# Changing a minibinder against ribonuclease H

The binder covers a surface of helices and loops on ribonuclease H from Alphaproteobacteria, where tryptophan, valine and tyrosine lie among lysines and polar side chains. It is a 75-residue minibinder, and a script chooses its changes. Every structure and outcome here is a prediction, with no measured affinity behind it.

Target: MIKIYTDGSCIGNPGNGGWAAIMIDDNNKKIISGSEKYTTNNRMELIAVIKALESVKKSQITIITDSKYVKNGIEVWIKKWKQNGWITSDKKPVKNKDLWLSLDKLEKKKRIKWEWVKGHSSNIYNNKADQIAREAANSI

Starting binder: MLSEKAYEELKEIIREYAKNVTNEEARKDALYDVQAAVSEDYEYFTDEEQDEVYDLLFNAILDDEKFEELMEMVQ

Here is the predicted structure of the unmutated complex.
Amino acid sequence: MIKIYTDGSCIGNPGNGGWAAIMIDDNNKKIISGSEKYTTNNRMELIAVIKALESVKKSQITIITDSKYVKNGIEVWIKKWKQNGWITSDKKPVKNKDLWLSLDKLEKKKRIKWEWVKGHSSNIYNNKADQIAREAANSI
Amino acid sequence: MLSEKAYEELKEIIREYAKNVTNEEARKDALYDVQAAVSEDYEYFTDEEQDEVYDLLFNAILDDEKFEELMEMVQ
Repeated sequence: MIKIYTDGSCIGNPGNGGWAAIMIDDNNKKIISGSEKYTTNNRMELIAVIKALESVKKSQITIITDSKYVKNGIEVWIKKWKQNGWITSDKKPVKNKDLWLSLDKLEKKKRIKWEWVKGHSSNIYNNKADQIAREAANSI
Repeated sequence: MLSEKAYEELKEIIREYAKNVTNEEARKDALYDVQAAVSEDYEYFTDEEQDEVYDLLFNAILDDEKFEELMEMVQ
């Protein structure tokens, strides 16, 4: 079982963003991160998860995140969006549709257990992912 | 508790998404889109206010009395 701790950060919203994922297997720790100009915090949260899932070969995965946006999308909104063609009630495309589609596709290929944690938790890996994401945002 | 600024913006967002929808089920469904829109609105809502709005709208979706109260308030 691999555990993946993700976080996203953005300076200004929109603004310079960063993301990080810390992947823990019993014997191994792997860290990936990146940054992006003219983005949002929510896009960085989604990208962190997507990049982490793309980087691991194992199919049984636990994702740990404090992103309520990701939580609410996975638990509630995505069901509606898939049924209505990814259009909001005011006839506009759902924001971040590109990333939600990517995540949905990856979730079909993996067996994901989601663990939603409170922001600023005592968990050392959540805090480290946050720090790395902020540093990535600040590096550009 | 929402600030006055956040409260007025929430009402405007609800009006935008639900004003031309007369079917009650479709109006409730529009509240999911309002939740998502508010979660992207960093100018008018703090992180805490976004969470508060999420719960408020979810409760209105699940509870007919709360839904009616919300729609009357928005008018």

## S39V

What happens when valine replaces the binder's Ser39, a helix 2 residue that rests against target Tyr69 and hydrogen-bonds through its backbone to Asn42? The change is predicted to weaken binding greatly. No reliable bound arrangement emerges, perhaps because a branched side chain fits poorly so close to the target.

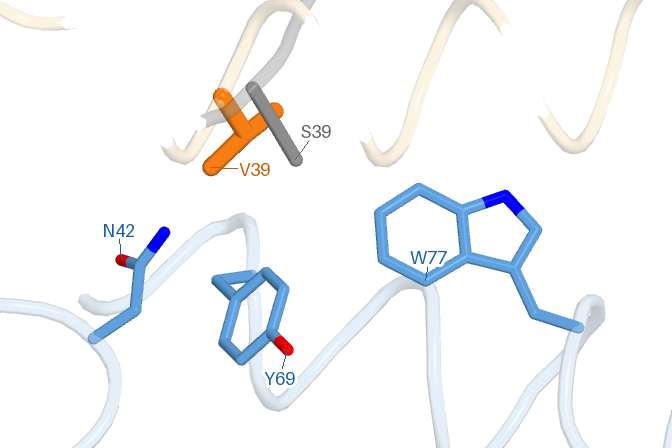
S39V beside target Asn42, Tyr69 and Trp77, with the old side chain gray, the new one orange and target residues blue. Each close-up shows one of several predicted models, with close polar atoms joined by dashes; the discussion ignores those that don't recur across predictions.

## E40M+Y54K

Binder Glu40, in helix 2, hydrogen-bonds to target Asn42, Tyr69 and Asn96 and lies against Lys95, while Tyr54, in helix 3, contacts target Asn72 and Trp77. How do methionine and lysine compare? They come out far behind in the prediction, with no dependable placement. Methionine cannot reproduce glutamate's hydrogen bonds, though either change could be responsible.

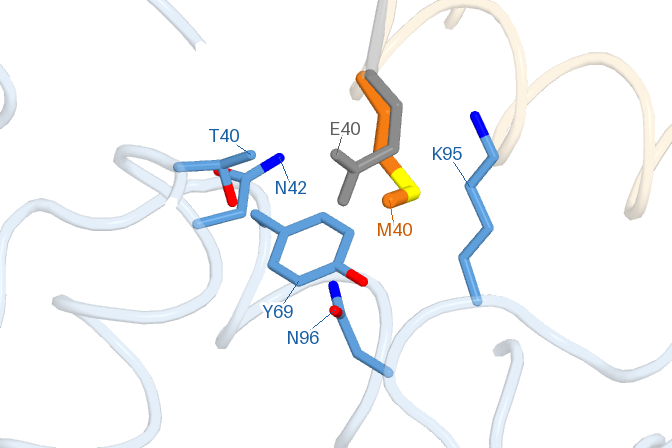
E40M, overlaid on the earlier pose, near target Asn42, Tyr69, Lys95 and Asn96.

## Y17P+F58Y

Binder Tyr17, in helix 1, meets the target loop from Thr88 to Asp90, and Phe58, in helix 3, covers target Val76. What do proline and tyrosine do here? The variant is much less likely to bind, by the model. Pro17 only grazes Ser89, and Tyr58 finds no lasting contact. Proline may disturb its helix, and the added hydroxyl may suit Val76 poorly.

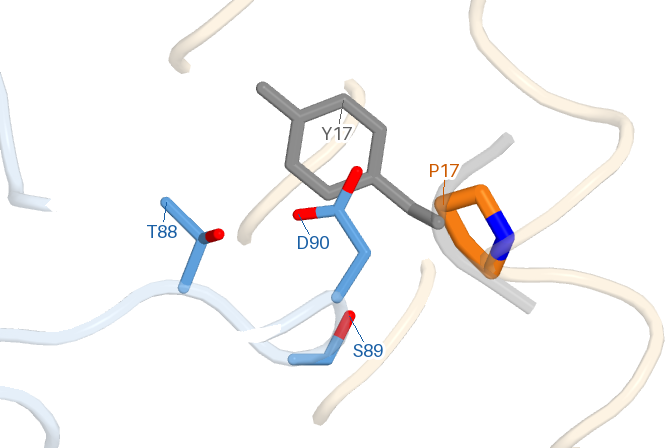
Y17P beside target Thr88, Ser89 and Asp90.

## Y32F

Binder Tyr32, in helix 2, lies across target Val76, Trp77 and Lys80. Does its hydroxyl matter? Predicted binding is about the same without it. Phenylalanine keeps those contacts, suggesting that the ring does the work.

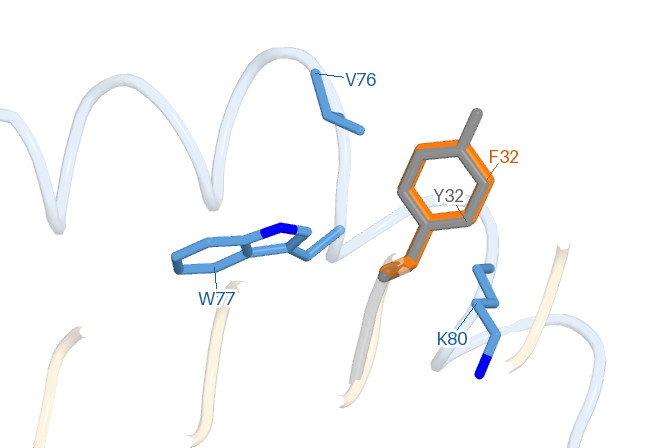
Y32F beside target Val76, Trp77 and Lys80.

## Y17F+A36I

What if the binder's loop-facing Tyr17 becomes phenylalanine and Ala36, against target Trp77 in helix 2, becomes isoleucine? This is expected to hurt badly. Phe17 contacts only Ser89. Ile36 reaches Trp81 as well as Trp77, but binder Glu40 loses its packing against target Asn42 and Tyr69. Added bulk may displace the helix, although the changes cannot be judged separately.

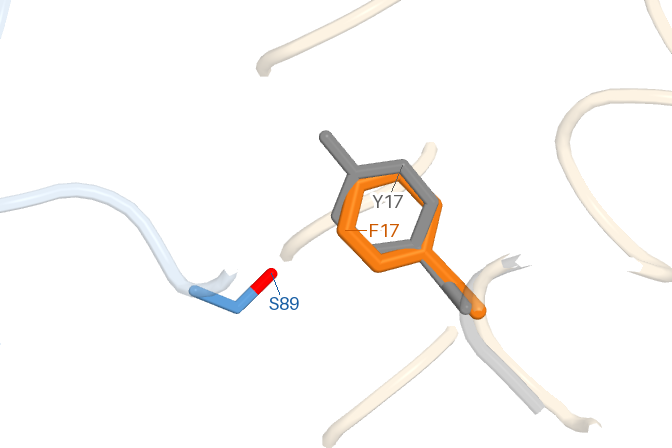
Y17F near target Ser89, with the old binder overlaid on the new pose.

## E16M+Y54H

Binder Glu16, in helix 1, sits near the like charge of target Asp90, and Tyr54 touches target Asn72 and Trp77. How do methionine and histidine fare? They come out behind in the prediction. Met16 settles against Asp90, while His54 hydrogen-bonds to Asn72 but leaves Trp77. These reasonable-looking contacts do not explain the setback.

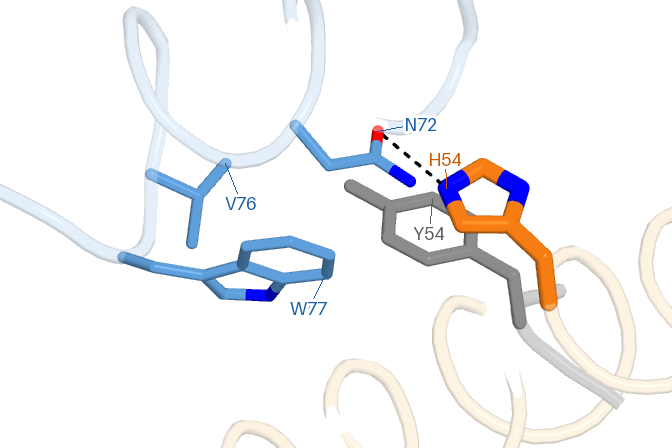
Y54H beside target Asn72, Val76 and Trp77.

## N20F+Y54V

The binder's loop residue Asn20 has no regular target partner, whereas Tyr54 leans on target Asn72 and Trp77. What follows from phenylalanine at 20 and valine at 54? The pair is predicted to strengthen binding and becomes the best design so far. Phe20 just brushes Ser89, and Val54 scarcely reaches Asn72. Such light contacts neither explain the gain nor show which change supplies it.

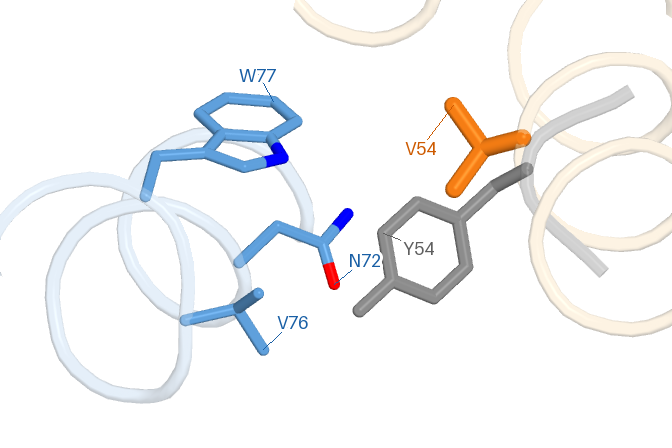
Y54V beside target Asn72, Val76 and Trp77.

## E16R+Y42P

Binder Glu16 remains near target Asp90, while the loop residue Tyr42 contacts target Asn13 and Thr40 and hydrogen-bonds to Asn42. Do arginine and proline make a difference? The prediction is roughly level, so neither is kept. Arg16 forms no salt bridge with Asp90, and Pro42 retains only Asn13. Binder Glu40 also loses its hydrogen bond to Asn42, suggesting some tolerance at this edge.

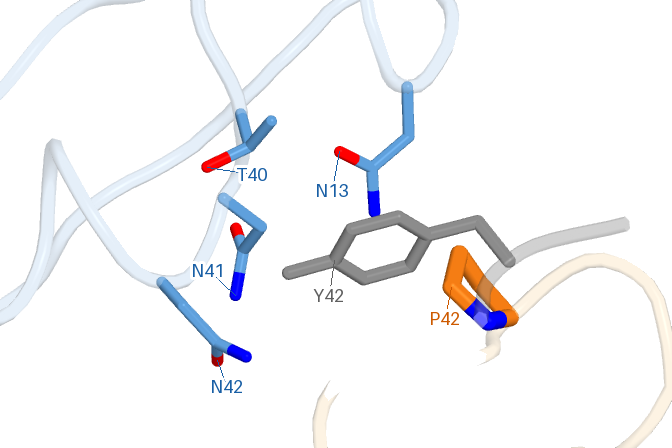
Y42P beside target Asn13, Thr40, Asn41 and Asn42.

## Y32V+E40K

Binder Tyr32 covers target Val76, Trp77 and Lys80, and Glu40 hydrogen-bonds to target Asn42 and Asn96 beside Lys95. What do valine and lysine bring? Binding is predicted to weaken sharply, and the model cannot place the binder with confidence. Losing the ring and putting a positive charge beside Lys95 are both plausible causes.

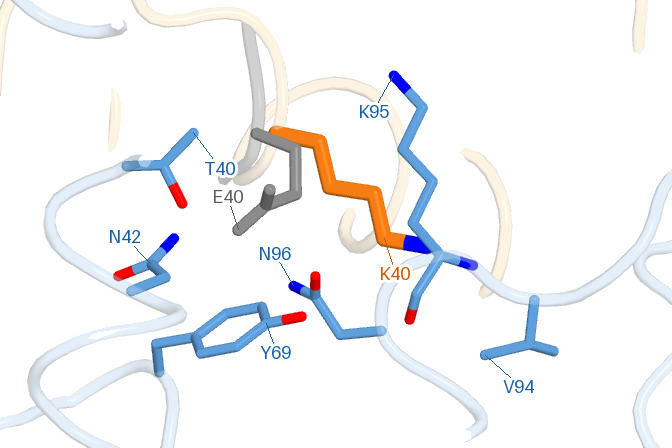
E40K, overlaid on the earlier pose, near target Asn42, Tyr69, Lys95 and Asn96.

## N59R

Binder Asn59, in helix 3, makes no persistent target contact. What does a longer arginine do? Predicted binding holds steady. Arg59 finds no partner either, which probably explains the indifference.

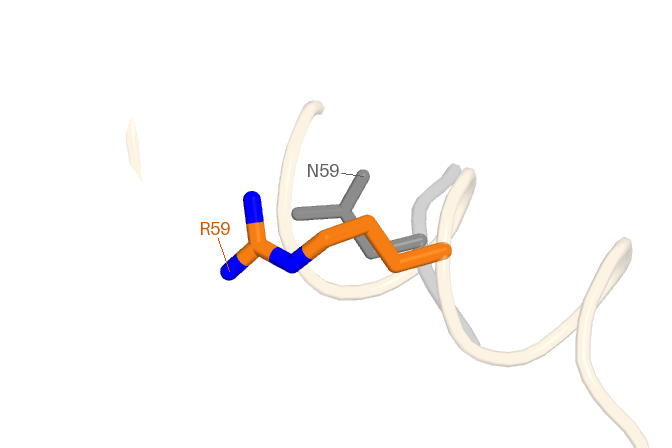
N59R, with no target residue close enough to draw.

## E16A+F20Y

With binder Glu16 near target Asp90 and Phe20 grazing Ser89, how do alanine and tyrosine compare? They come out about even in the prediction and are not kept. Ala16 hardly touches Asp90, and Tyr20 has no stable contact. Relieving the like-charge pairing seems to offer little in this combination.

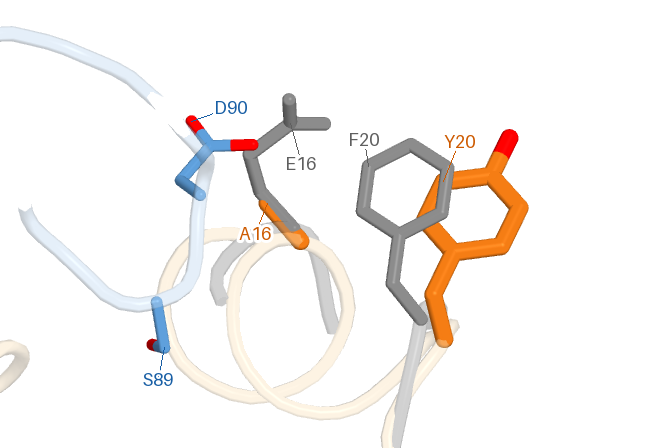
E16A+F20Y beside target Ser89 and Asp90.

## K5R

Binder Lys5, in helix 1, has no regular contact with the target. Does arginine alter anything? The variant is about as likely to bind, by the model. The charge is conserved, and the side chain stays clear of the interface.

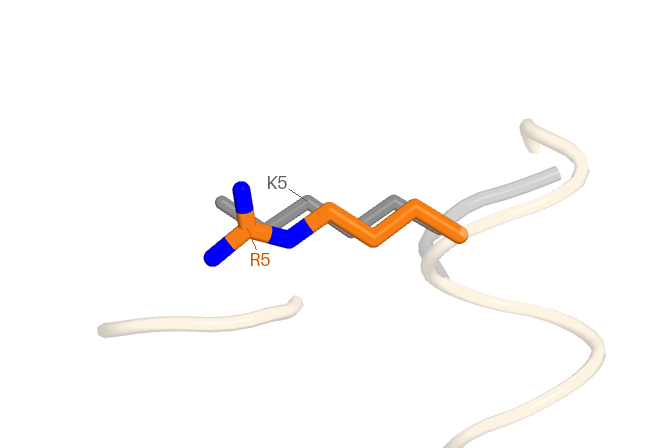
K5R, with no target residue near enough to show.

## F58I

Binder Phe58 now rests on target Asn72 and Val76. How does isoleucine, also hydrophobic, compare? It falls far behind in the prediction. Ile58 makes no sustained contact, so the ring's reach and shape probably matter more than hydrophobicity alone.

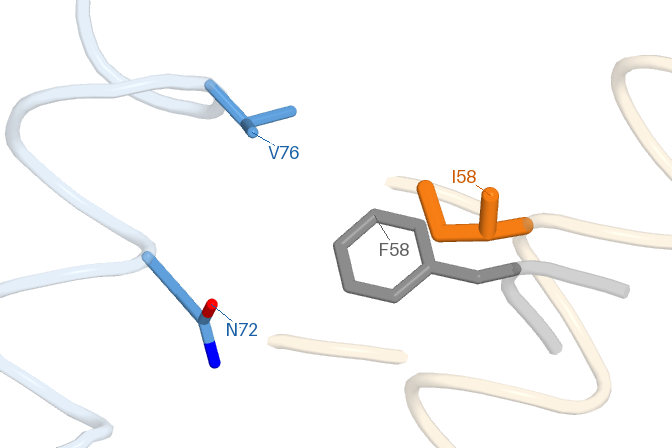
F58I beside target Asn72 and Val76.

## D33L

Binder Asp33, in helix 2, forms a salt bridge with target Lys80, hydrogen-bonds to Trp81 and Ser89, and touches Thr88. What happens with leucine? The change is expected to hurt. Leu33 merely skims Lys80, Trp81 and Asn84. Though similar in shape, it lacks the carboxylate that appears to tie this target helix and loop to the binder.

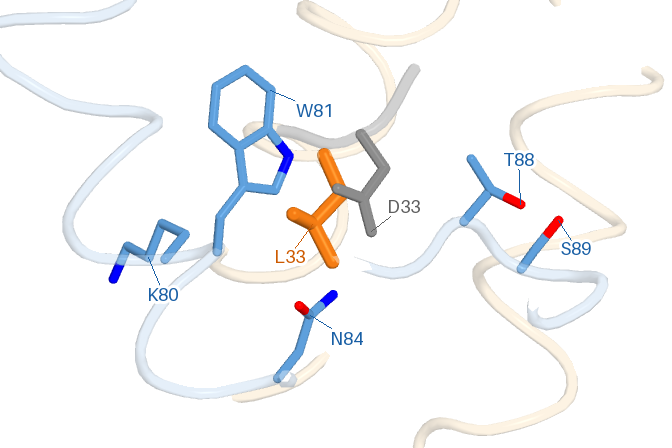
D33L beside target Lys80, Trp81, Asn84, Thr88 and Ser89.

## Y17Q

Binder Tyr17 lies against target Thr88 and Asp90, with a backbone hydrogen bond to Ser89. What does glutamine do in its place? It is expected to help, and joins Phe20 and Val54 in the best design so far. Gln17 hydrogen-bonds to the backbone of Ser89 and Asp90 and to the Asp90 side chain. A flexible amide, able to donate and accept hydrogen bonds, seems to match this polar loop better than a ring.

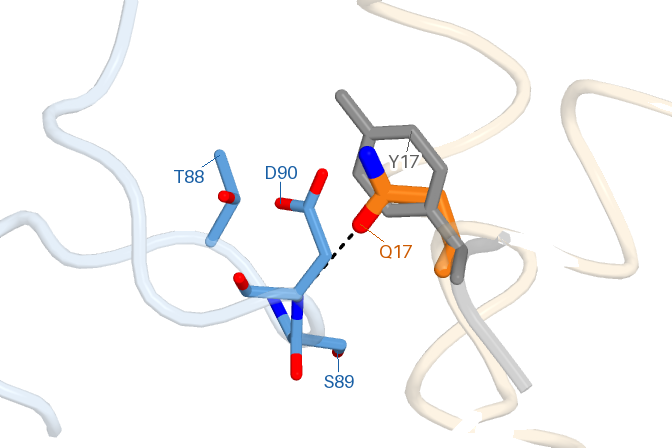
Y17Q beside target Thr88, Ser89 and Asp90.

## A36V

Binder Ala36 now nestles against target Trp77 and Trp81. How does the larger valine fare? It is less likely to bind, by the model. Val36 touches both tryptophans, but binder Gln17 loses its hydrogen bonds to the target loop. As suspected with isoleucine, extra bulk here may shift the binder and spoil contacts elsewhere.

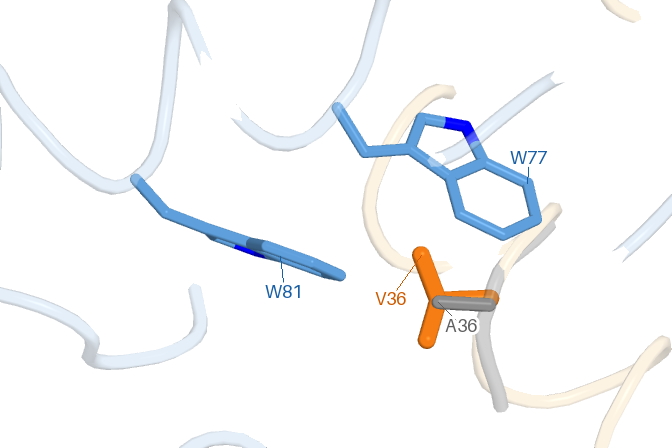
A36V beside target Trp77 and Trp81.

## E16N+V54N

Binder Glu16 neighbours target Asp90, and Val54 lightly touches target Asn72. What if both become asparagine? The pair is predicted to weaken binding. Each asparagine only grazes the same partner, leaving the cause unclear. A poorer helix former at these helical positions is one possibility.

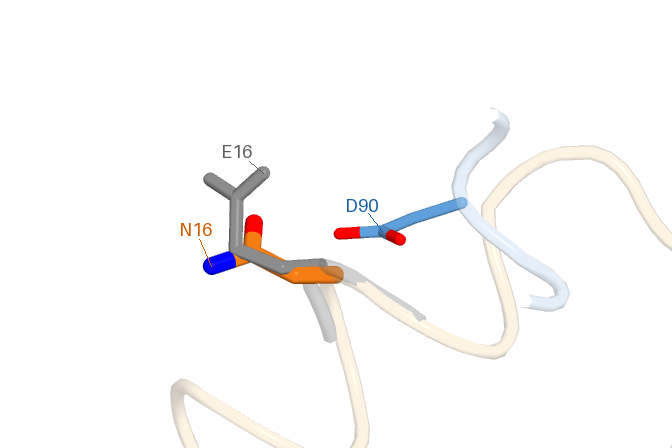
E16N beside target Asp90.

## Q17L+S39Q

Binder Gln17 hydrogen-bonds to target Ser89 and Asp90, while Ser39 sits against target Tyr69 and Asn42. How do leucine and glutamine perform? They finish far behind in the prediction. Leu17 touches the loop without hydrogen bonds. Gln39 reaches Trp77 and bonds to Asn72, but binder Asp29 loses its salt bridge to Lys80, and Asp33 and Glu40 lose hydrogen bonds. Lost polarity at 17 and crowding at 39 may both contribute.

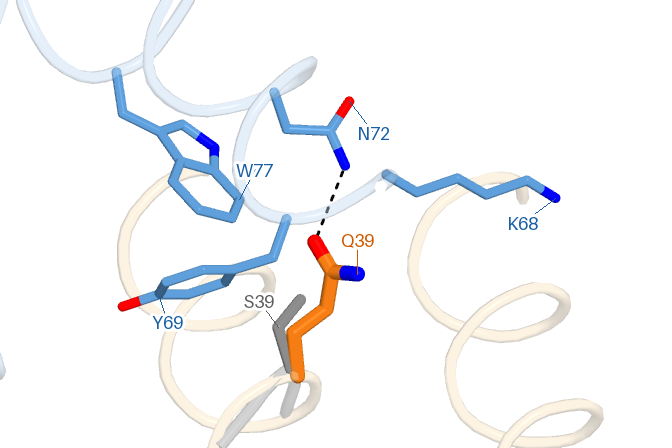
S39Q beside target Lys68, Tyr69, Asn72 and Trp77.

## F20N+E40R

Binder Phe20 now lies on target Asp90 and Lys91, and Glu40 contacts target Asn42, Tyr69 and Lys95. What comes of restoring asparagine at 20 and placing arginine at 40? This is expected to hurt severely, and no trustworthy complex emerges. Arginine may be repelled by Lys95, though losing Phe20 could also count.

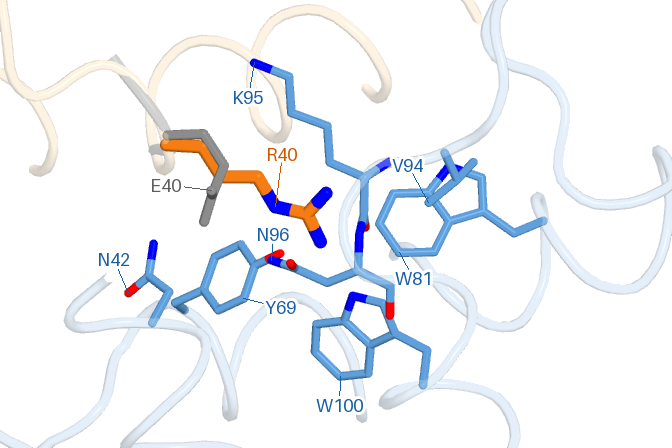
E40R, overlaid on the earlier pose, near target Asn42, Tyr69, Lys95 and Asn96.

## The final design

The overall best carries Y17Q+N20F+Y54V. It comes out far ahead of the start in the prediction, with a confidently modelled interface.

Final binder: MLSEKAYEELKEIIREQAKFVTNEEARKDALYDVQAAVSEDYEYFTDEEQDEVVDLLFNAILDDEKFEELMEMVQ

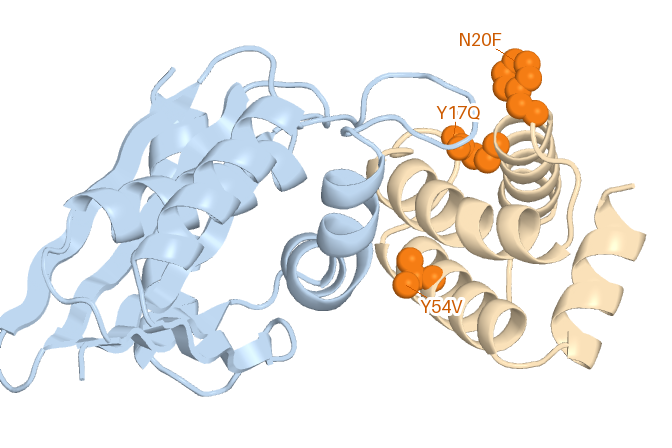
The final complex, with the target pale blue, the binder pale orange and the side chains that differ from the start as orange spheres.

## What this target wants

The predictions favor a binder whose helix 2 carries the interface. Position 32 suits tyrosine or phenylalanine over target Val76, Trp77 and Lys80. Positions 36 and 39 favor small alanine and serine, against the tryptophans and Tyr69 respectively. Acidic side chains complement the lysines: binder Asp29 and Asp33 at target Lys80, Asp51 at Lys68, and Glu40 beside Lys95. Of these, only Asp33 is tested alone, although every variant replacing Glu40 falls far behind in the prediction.

On the flanks, the model prefers glutamine at 17 to hydrogen-bond with the target's Ser89 and Asp90, and phenylalanine at 58 to reach Val76. Phe20 and Val54 are favored as a pair, while changes at 5, 16 and 59 show no predicted benefit.

The predictions argue against bulk at 36 or 39, a hydrophobic replacement for Asp33 and loss of the ring at 58. With less certainty, they also discourage a positive charge at 40 and a nonpolar side chain at 17.